A single histidine stands out in the binding site of this target, a DUF1257 domain-containing protein from Microcystis aeruginosa. Around it, the site is mostly helical, bordered by strands and loops. The starting design is an 84-residue helical minibinder.

Target: MQNKRGGGGHFSVLRTKITDPEILVKSLQDLGIIVKREANVRGSNGQRVRVDIVAVLEGDYDLGWIRNTDGSFDLIVDILGVAKKHSQTELINSINAKYAVNKTLKEIKERGLN

Starting binder: MPATFEEAVAALRADGTADQLLEILSDVRKDIVADFEAFKELVEENSDDEDRAESSEIEFRATVRQLEKAFAALLTLAAREDAQ

Predicted structure:
Amino acid sequence: MQNKRGGGGHFSVLRTKITDPEILVKSLQDLGIIVKREANVRGSNGQRVRVDIVAVLEGDYDLGWIRNTDGSFDLIVDILGVAKKHSQTELINSINAKYAVNKTLKEIKERGLN
Amino acid sequence: MPATFEEAVAALRADGTADQLLEILSDVRKDIVADFEAFKELVEENSDDEDRAESSEIEFRATVRQLEKAFAALLTLAAREDAQ
């Protein structure tokens, strides 16, 4: 798979510490975001990238996550569009925060620390 | 009740029965702070507007602060349940 920093539109790839796809999907759903799996992320100018998880947004931009061989996920994002809009940066920050809370709750439950 | 994540950690370290919870929260916090900082840097690298860069920093700090308050609340609840 070709890593397209800036190529084919304005997609950027950001390595994250996200490792649990089910918690990521739950976190997106908790925020009211429609999720697709093993689908294309739509970018500006109709460009598409195949990813493992898609957050379907209202505009022409989706968010995507691709799992690496080490189990971490890369975020696929139209960073030029995102950098210009508070609502987009706030959304991504909210997703990461919800993931952190949900992962914490799952880890607590798995260790029986209720 | 502790008001911050750091205060909650200190209280639970004094109570050795909470070591596993502290480990979970410390690991998750480290990872999410790293992700917040990486995203903030990416936004800053792709912004030509100094007002936007300052606004992004404020958004980042507000988000981290709210997350730390949520973690402190979880630590406080866990400490109460463990004491019962």

All structures and outcomes here come from computer prediction, with nothing measured in an assay. Edits and bare position numbers refer to the binder, whose second helix supplies the contacts from 20 to 46 and whose third supplies those from 52 onward. Three-letter names are target residues unless marked as the binder's.

## Positions 43 and 81

V43I enlarges a valine touching Ala83 and Thr89, and E81A trims a glutamate that grazes Asn114. Is this a gain, a loss or neutral for predicted binding?

It is about neutral, so the start remains the running best. The isoleucine meets Val82 instead, and the alanine has no steady contact. The variant seems merely to trade contacts.

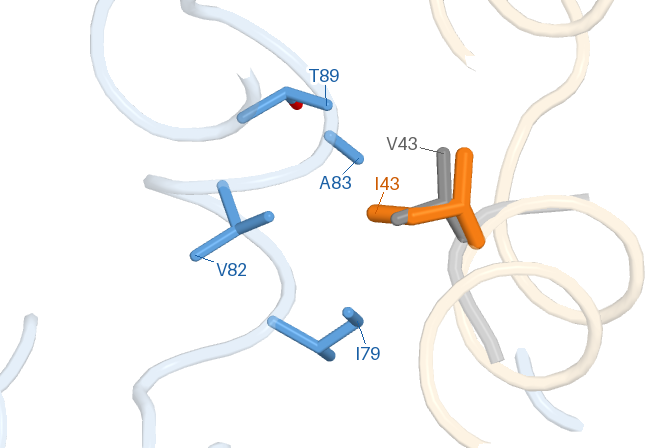
V43I near Val82, Ala83 and Thr89, with the old side chain gray, the new one orange and target residues blue, as in all close-ups. Each close-up shows one of several predicted models, with close polar atoms joined by dashes; only those that persist from model to model count as bonds in the text.

## Positions 31 and 36

D31E lengthens an aspartate beside Lys17, and F36E replaces a ring lying on Asn93, Asn96 and Ala97. Is the pair neutral for predicted binding?

No, it is strongly detrimental and is dropped. The complex cannot be modelled reliably. Putting a charge where the ring covered the target helix is a plausible cause.

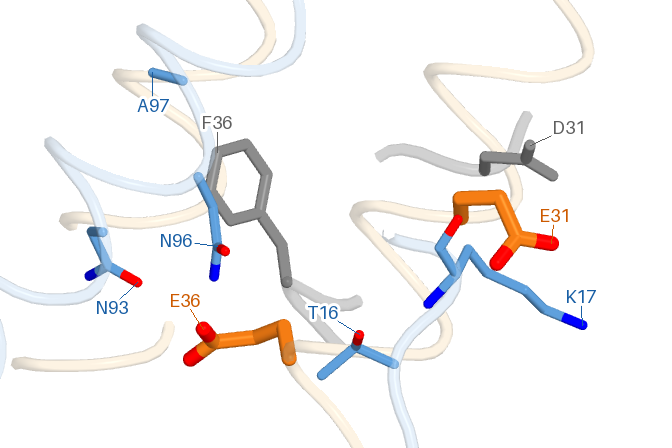
F36E and D31E, laid onto the earlier pose, near Lys17, Asn93, Asn96 and Ala97.

## Positions 20, 78 and 82

Q20I replaces a glutamine touching Leu113, while A78F and D82K alter residues with no steady contact. Is complex formation favoured or disfavoured?

The prediction favours it, making this the running best. The isoleucine reaches Arg111 and Leu113, and the phenylalanine and binder Leu21 also meet Leu113. The lysine stays clear. Nonpolar cover for Leu113 probably helps, though no edit is isolated.

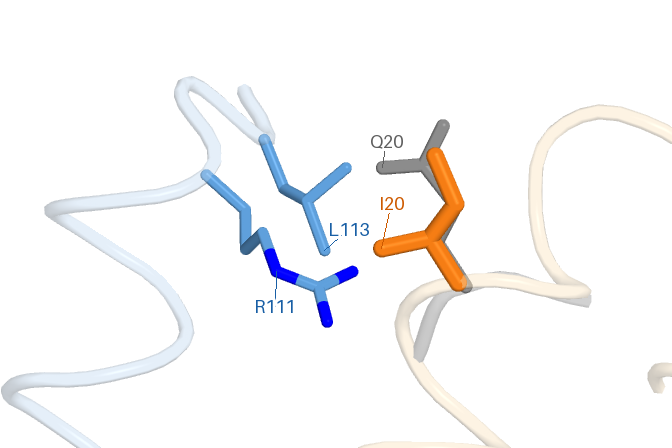
Q20I beside Arg111 and Leu113.

## Positions 31, 36 and 59

D31E, beside Lys17, joins F36N, which removes the ring on Asn93, Asn96 and Ala97. E59Y replaces a glutamate that hydrogen-bonds to His86 near the like-charged Glu90. Is affinity expected to rise?

No, a decrease is expected, and the edits are dropped. Position 31 gains a salt bridge with Lys103, and the tyrosine rests on His86 and Glu90. But the asparagine only brushes Asn93, and binder Glu59 and Arg52 no longer bond to His86. Those losses apparently outweigh the bridge.

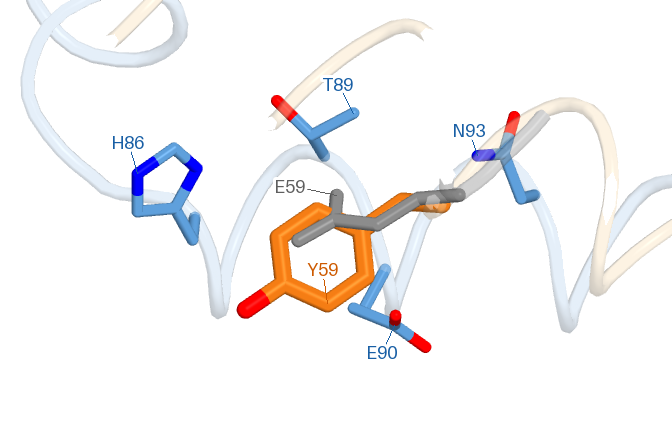
E59Y near His86, Thr89 and Glu90.

## Positions 43, 59 and 67

V43P changes the valine on Ala83, E59M the glutamate bonded to His86, and L67F a leucine on Ala100. Does predicted binding gain, lose or hold?

It loses heavily, leaving no dependable pose, and the running best stands. Proline lacks the backbone hydrogen a helix needs and may distort this one, though the other edits could contribute.

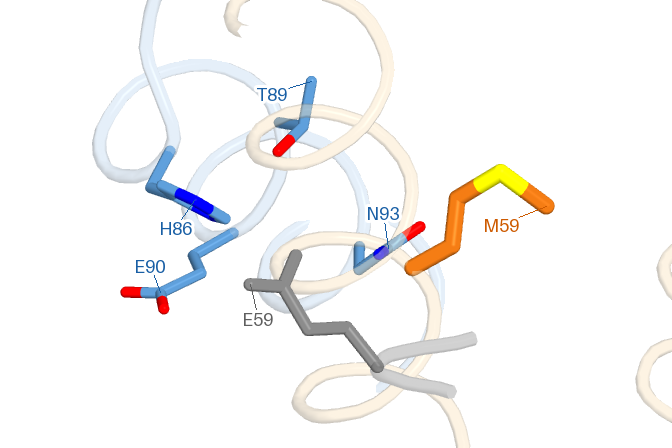
E59M, laid onto the earlier pose, near His86 and Glu90.

## Positions 32, 35 and 60

I32F enlarges a residue on Asn96 and Ala100. D35S shortens an aspartate that touches Thr16 and Lys17 and bonds to the latter's backbone. F60H changes a ring on Asn93. Are these neutral in the model?

No, they are detrimental and are discarded. The serine keeps the backbone bond but loses the packing, while the histidine bonds to Asn93. The new phenylalanine reaches Ala97 as binder Phe36 loses Asn96 and Ala97, suggesting that the two rings compete for space.

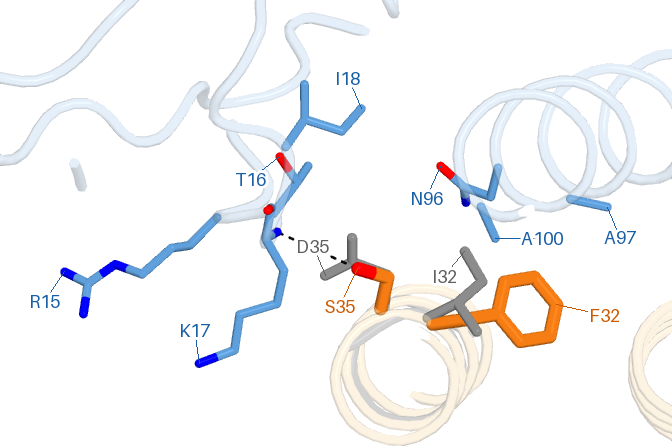
I32F and D35S near Thr16, Lys17, Asn96, Ala97 and Ala100.

## Positions 25, 28 and 43

L25I, V28I and V43I put isoleucine at positions touching Thr104, Ala100 and Ala83, respectively. Do they favour or disfavour the complex?

Neither: the prediction hardly moves, and they are not kept. Position 25 holds Thr104, 28 adds Lys103 and Thr104, and 43 adds Val82 and Thr89, while binder Leu21 loses Leu113. More contacts need not mean a better design.

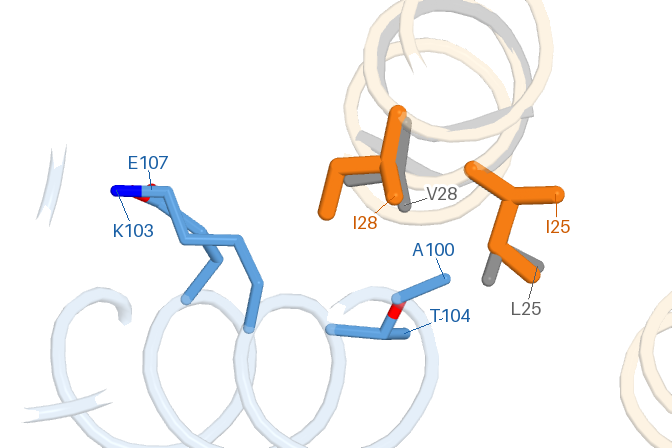
V28I and L25I near Ala100, Lys103 and Thr104.

## Positions 23, 25, 31 and 59

E23D shortens the salt-bridge partner of Arg111, and L25Q makes the contact with Thr104 polar. D31Y and E59Y replace acids beside Lys17 and His86 with rings. Should affinity increase?

No, a large drop is predicted, and all four are discarded. No trustworthy pose emerges, so the contacts cannot say which edit matters.

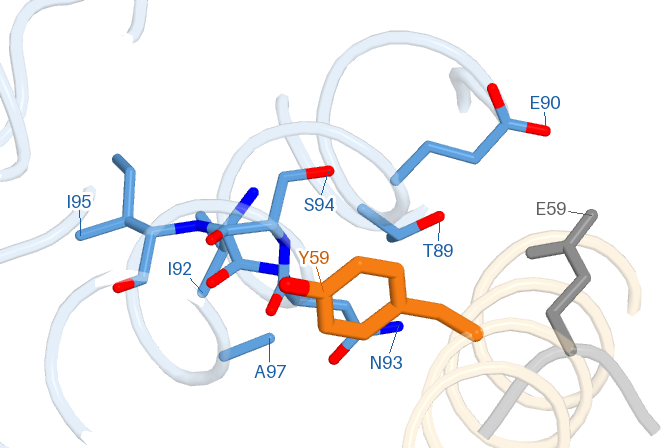
E59Y, laid onto the earlier pose, near Thr89, Glu90 and Asn93.

## Positions 34, 42 and 52

A34G trims an alanine grazing Lys17, and L42V shrinks a leucine on Ser12, Leu14 and Ile79. R52K replaces an arginine that hydrogen-bonds to His86, Thr89 and the Ala83 backbone. Is this a predicted gain, a loss or neither?

It is a loss, so the running best stands. The glycine has no steady contact, the valine misses Ser12, and the lysine merely touches Ala83. Charge alone probably cannot replace arginine's branched set of hydrogen-bond donors.

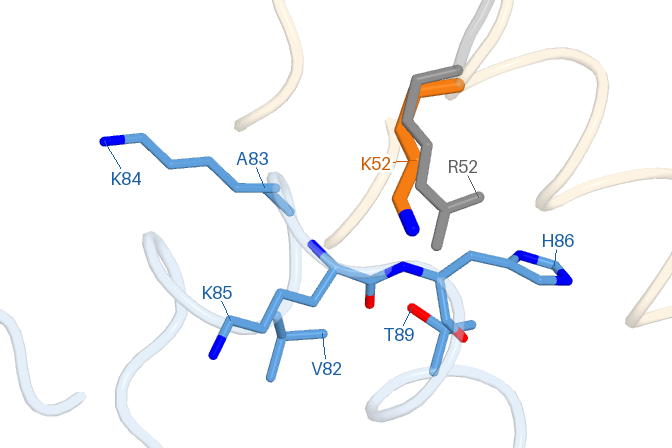
R52K near Ala83, His86 and Thr89.

## Positions 28 and 39

V28I enlarges the valine on Ala100, and F39S replaces a ring seated among Leu14, Thr89, Ile92 and Asn93. Is predicted binding unaffected?

No, it suffers greatly, with no reliable pose, and the pair is dropped. Since V28I was tolerated earlier, suspicion falls on serine, which is likely too small and polar for this largely nonpolar patch.

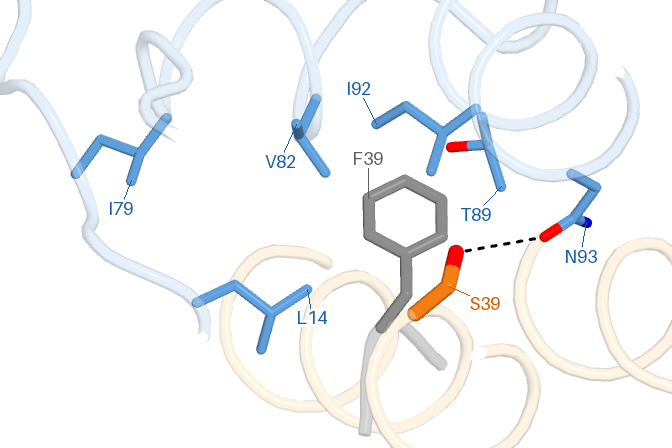
F39S near Leu14, Thr89, Ile92 and Asn93.

## Positions 28 and 39 again

V28I, on Ala100, now accompanies F39L, which replaces that same ring. Is the complex favoured or disfavoured?

It is strongly favoured in the prediction and becomes the running best. The isoleucine spans Ala100, Lys103 and Thr104. The leucine keeps Leu14, Thr89 and Ile92, and binder Arg52 adds a bond to the Val82 backbone. Only position 39 differs from the previous variant, so leucine clearly beats serine. It may also fit more comfortably than phenylalanine, though V28I could share that credit.

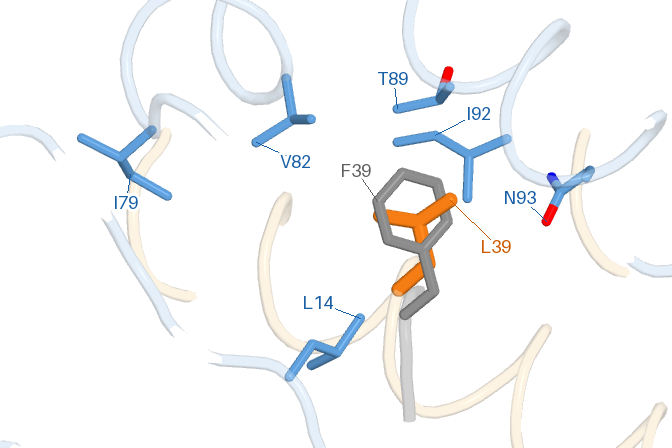
F39L near Leu14, Thr89 and Ile92.

## Positions 35, 43 and 59

D35N neutralises the aspartate on Thr16 and Lys17, and V43I enlarges a valine now grazing Val82 and Thr89. E59D shortens a glutamate now bonded to Thr89 and the Glu90 backbone. Is higher affinity expected?

No, a steep fall is expected, and the edits are dropped. The model finds no convincing pose. V43I was tolerated before, so the lost charge at 35 or the shorter reach at 59 seems likelier to blame.

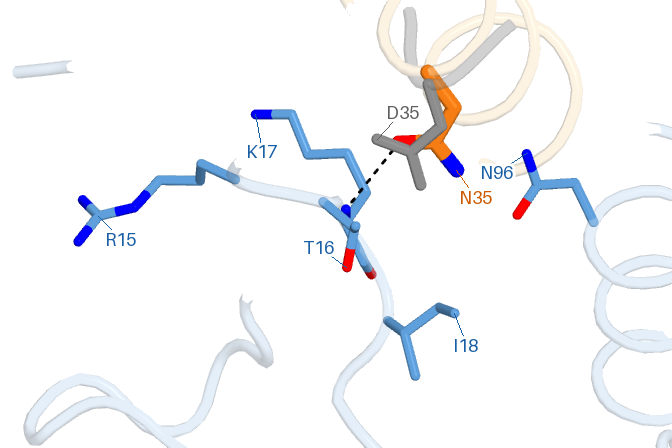
D35N beside Thr16 and Lys17.

## Positions 21, 32, 52 and 59

L21V shrinks the contact with Ile108, and I32V the one with Asn96, Tyr99 and Ala100. R52L replaces the arginine bonded around His86, and E59D shortens the glutamate bonded to Thr89. Does predicted binding gain, lose or hold?

It loses, and nothing is kept. Position 21 only skims Ile108 and Leu113, 32 loses Tyr99, and the aspartate bonds to His86 near Glu90. Leucine cannot make the arginine's hydrogen bonds, a likely cost.

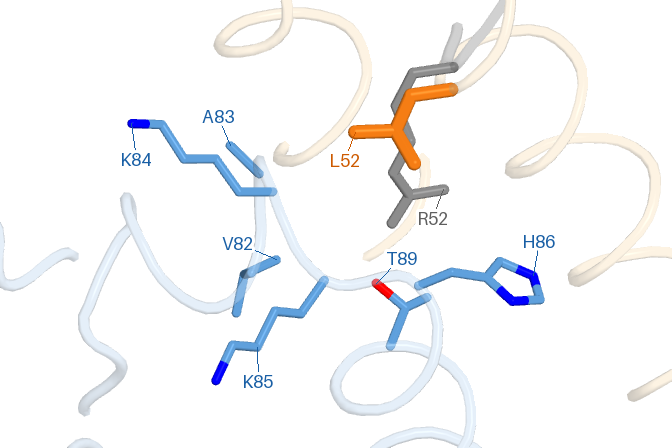
R52L near Val82, Ala83, His86 and Thr89.

## Positions 38 and 55

A38G removes a methyl group touching Leu14, and S55Q lengthens a serine grazing His86. Is this neutral for predicted binding?

No, it is very detrimental and is discarded. The glycine hardly reaches Leu14, binder Leu42 loses it, and the glutamine finds no steady partner. These small shifts do not explain so large a fall.

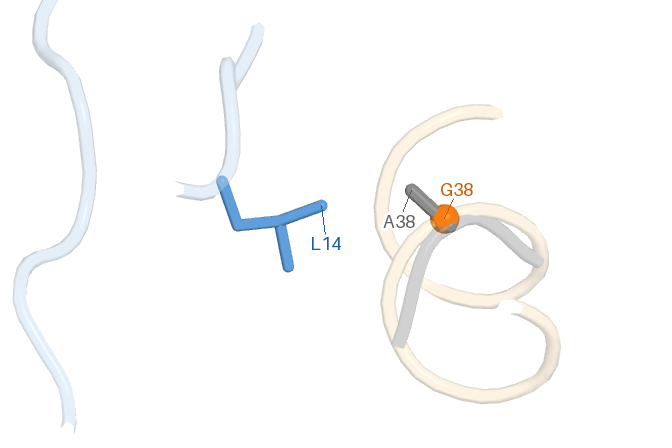
A38G beside Leu14.

## Positions 54 and 70

E54R reverses a charge with no steady target contact, and A70D adds one where alanine brushes Val101. Is the complex favoured or disfavoured?

Neither: the prediction is about the same, and the running best stands. The arginine stays clear and the aspartate still only brushes Val101, so both probably lie too far out to matter much.

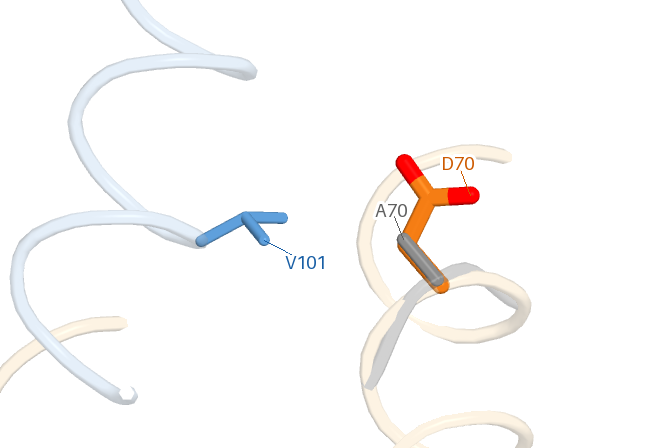
A70D beside Val101.

## Positions 31, 39, 52 and 71

D31S changes the contact with Lys17, and L39H the leucine on Leu14, Thr89 and Ile92. R52Q replaces the arginine bonded around His86, and F71I the ring on Ala100 and Val101. Should affinity rise?

No, a large decrease is expected, and the variant is dropped. The binder adopts a different pose, with 31 grazing Asn93, 39 on His86, and 52 and 71 without steady contact. Several anchors were probably lost together.

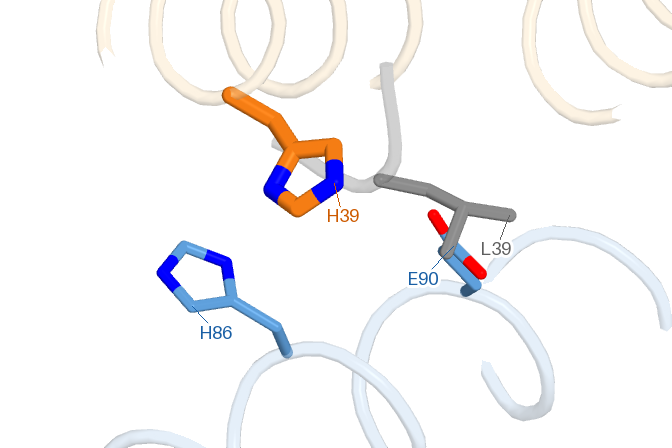
L39H near His86 and Glu90, with the old binder laid onto the new pose.

## Positions 32, 38, 68 and 70

I32T shrinks the residue on Asn96, Tyr99 and Ala100, and A38G trims the contact with Leu14. E68D alters a residue with no steady contact, and A70D one brushing Val101. Is this a predicted gain, a loss or neutral?

It is a gain and becomes the running best. The threonine keeps only Ala100, the glycine grazes Leu14, the aspartates change no contacts, and binder Ala34 meets Lys17. The contacts do not explain the improvement, but A38G is evidently not always harmful.

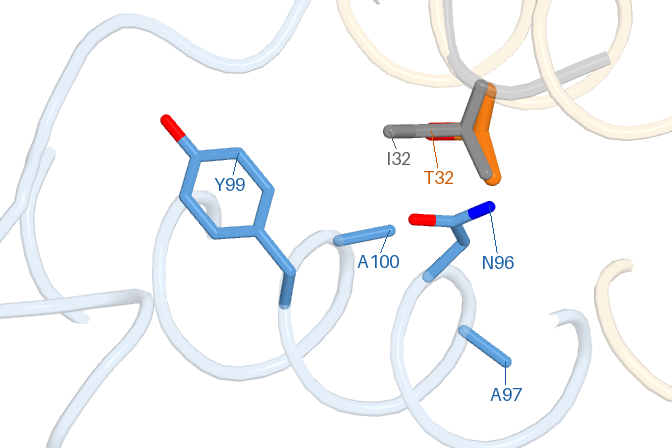
I32T near Asn96, Tyr99 and Ala100.

## What this target wants

That variant is the overall best, with a confidently modelled interface and far better predicted binding than the start. It carries Q20I, V28I, I32T, A38G, F39L, E68D, A70D, A78F and D82K.

Final binder: MPATFEEAVAALRADGTADILLEILSDIRKDTVADFEGLKELVEENSDDEDRAESSEIEFRATVRQLDKDFAALLTLFAREKAQ

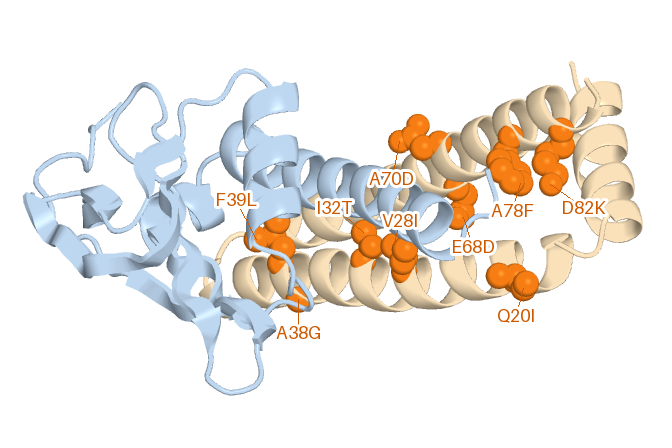
The final complex, target pale blue and binder pale orange, with side chains that differ from the start as orange spheres.

The predictions favour nonpolar side chains along the interface: leucine at 39 against Leu14, Thr89 and Ile92, phenylalanine at 36 over Asn93, Asn96 and Ala97, and isoleucine at 28 near Ala100. Binder Ile20, Leu21 and Phe78 cover Leu113.

They also favour keeping the polar anchors: arginine at 52 and glutamate at 59 for His86 and Thr89, and aspartates at 31 and 35 beside Lys17. Every variant replacing one fared worse, although always alongside other edits.

The predictions argue against polar residues at 36 or 39 and, less certainly, against a large ring at 32 or proline within the contact helix.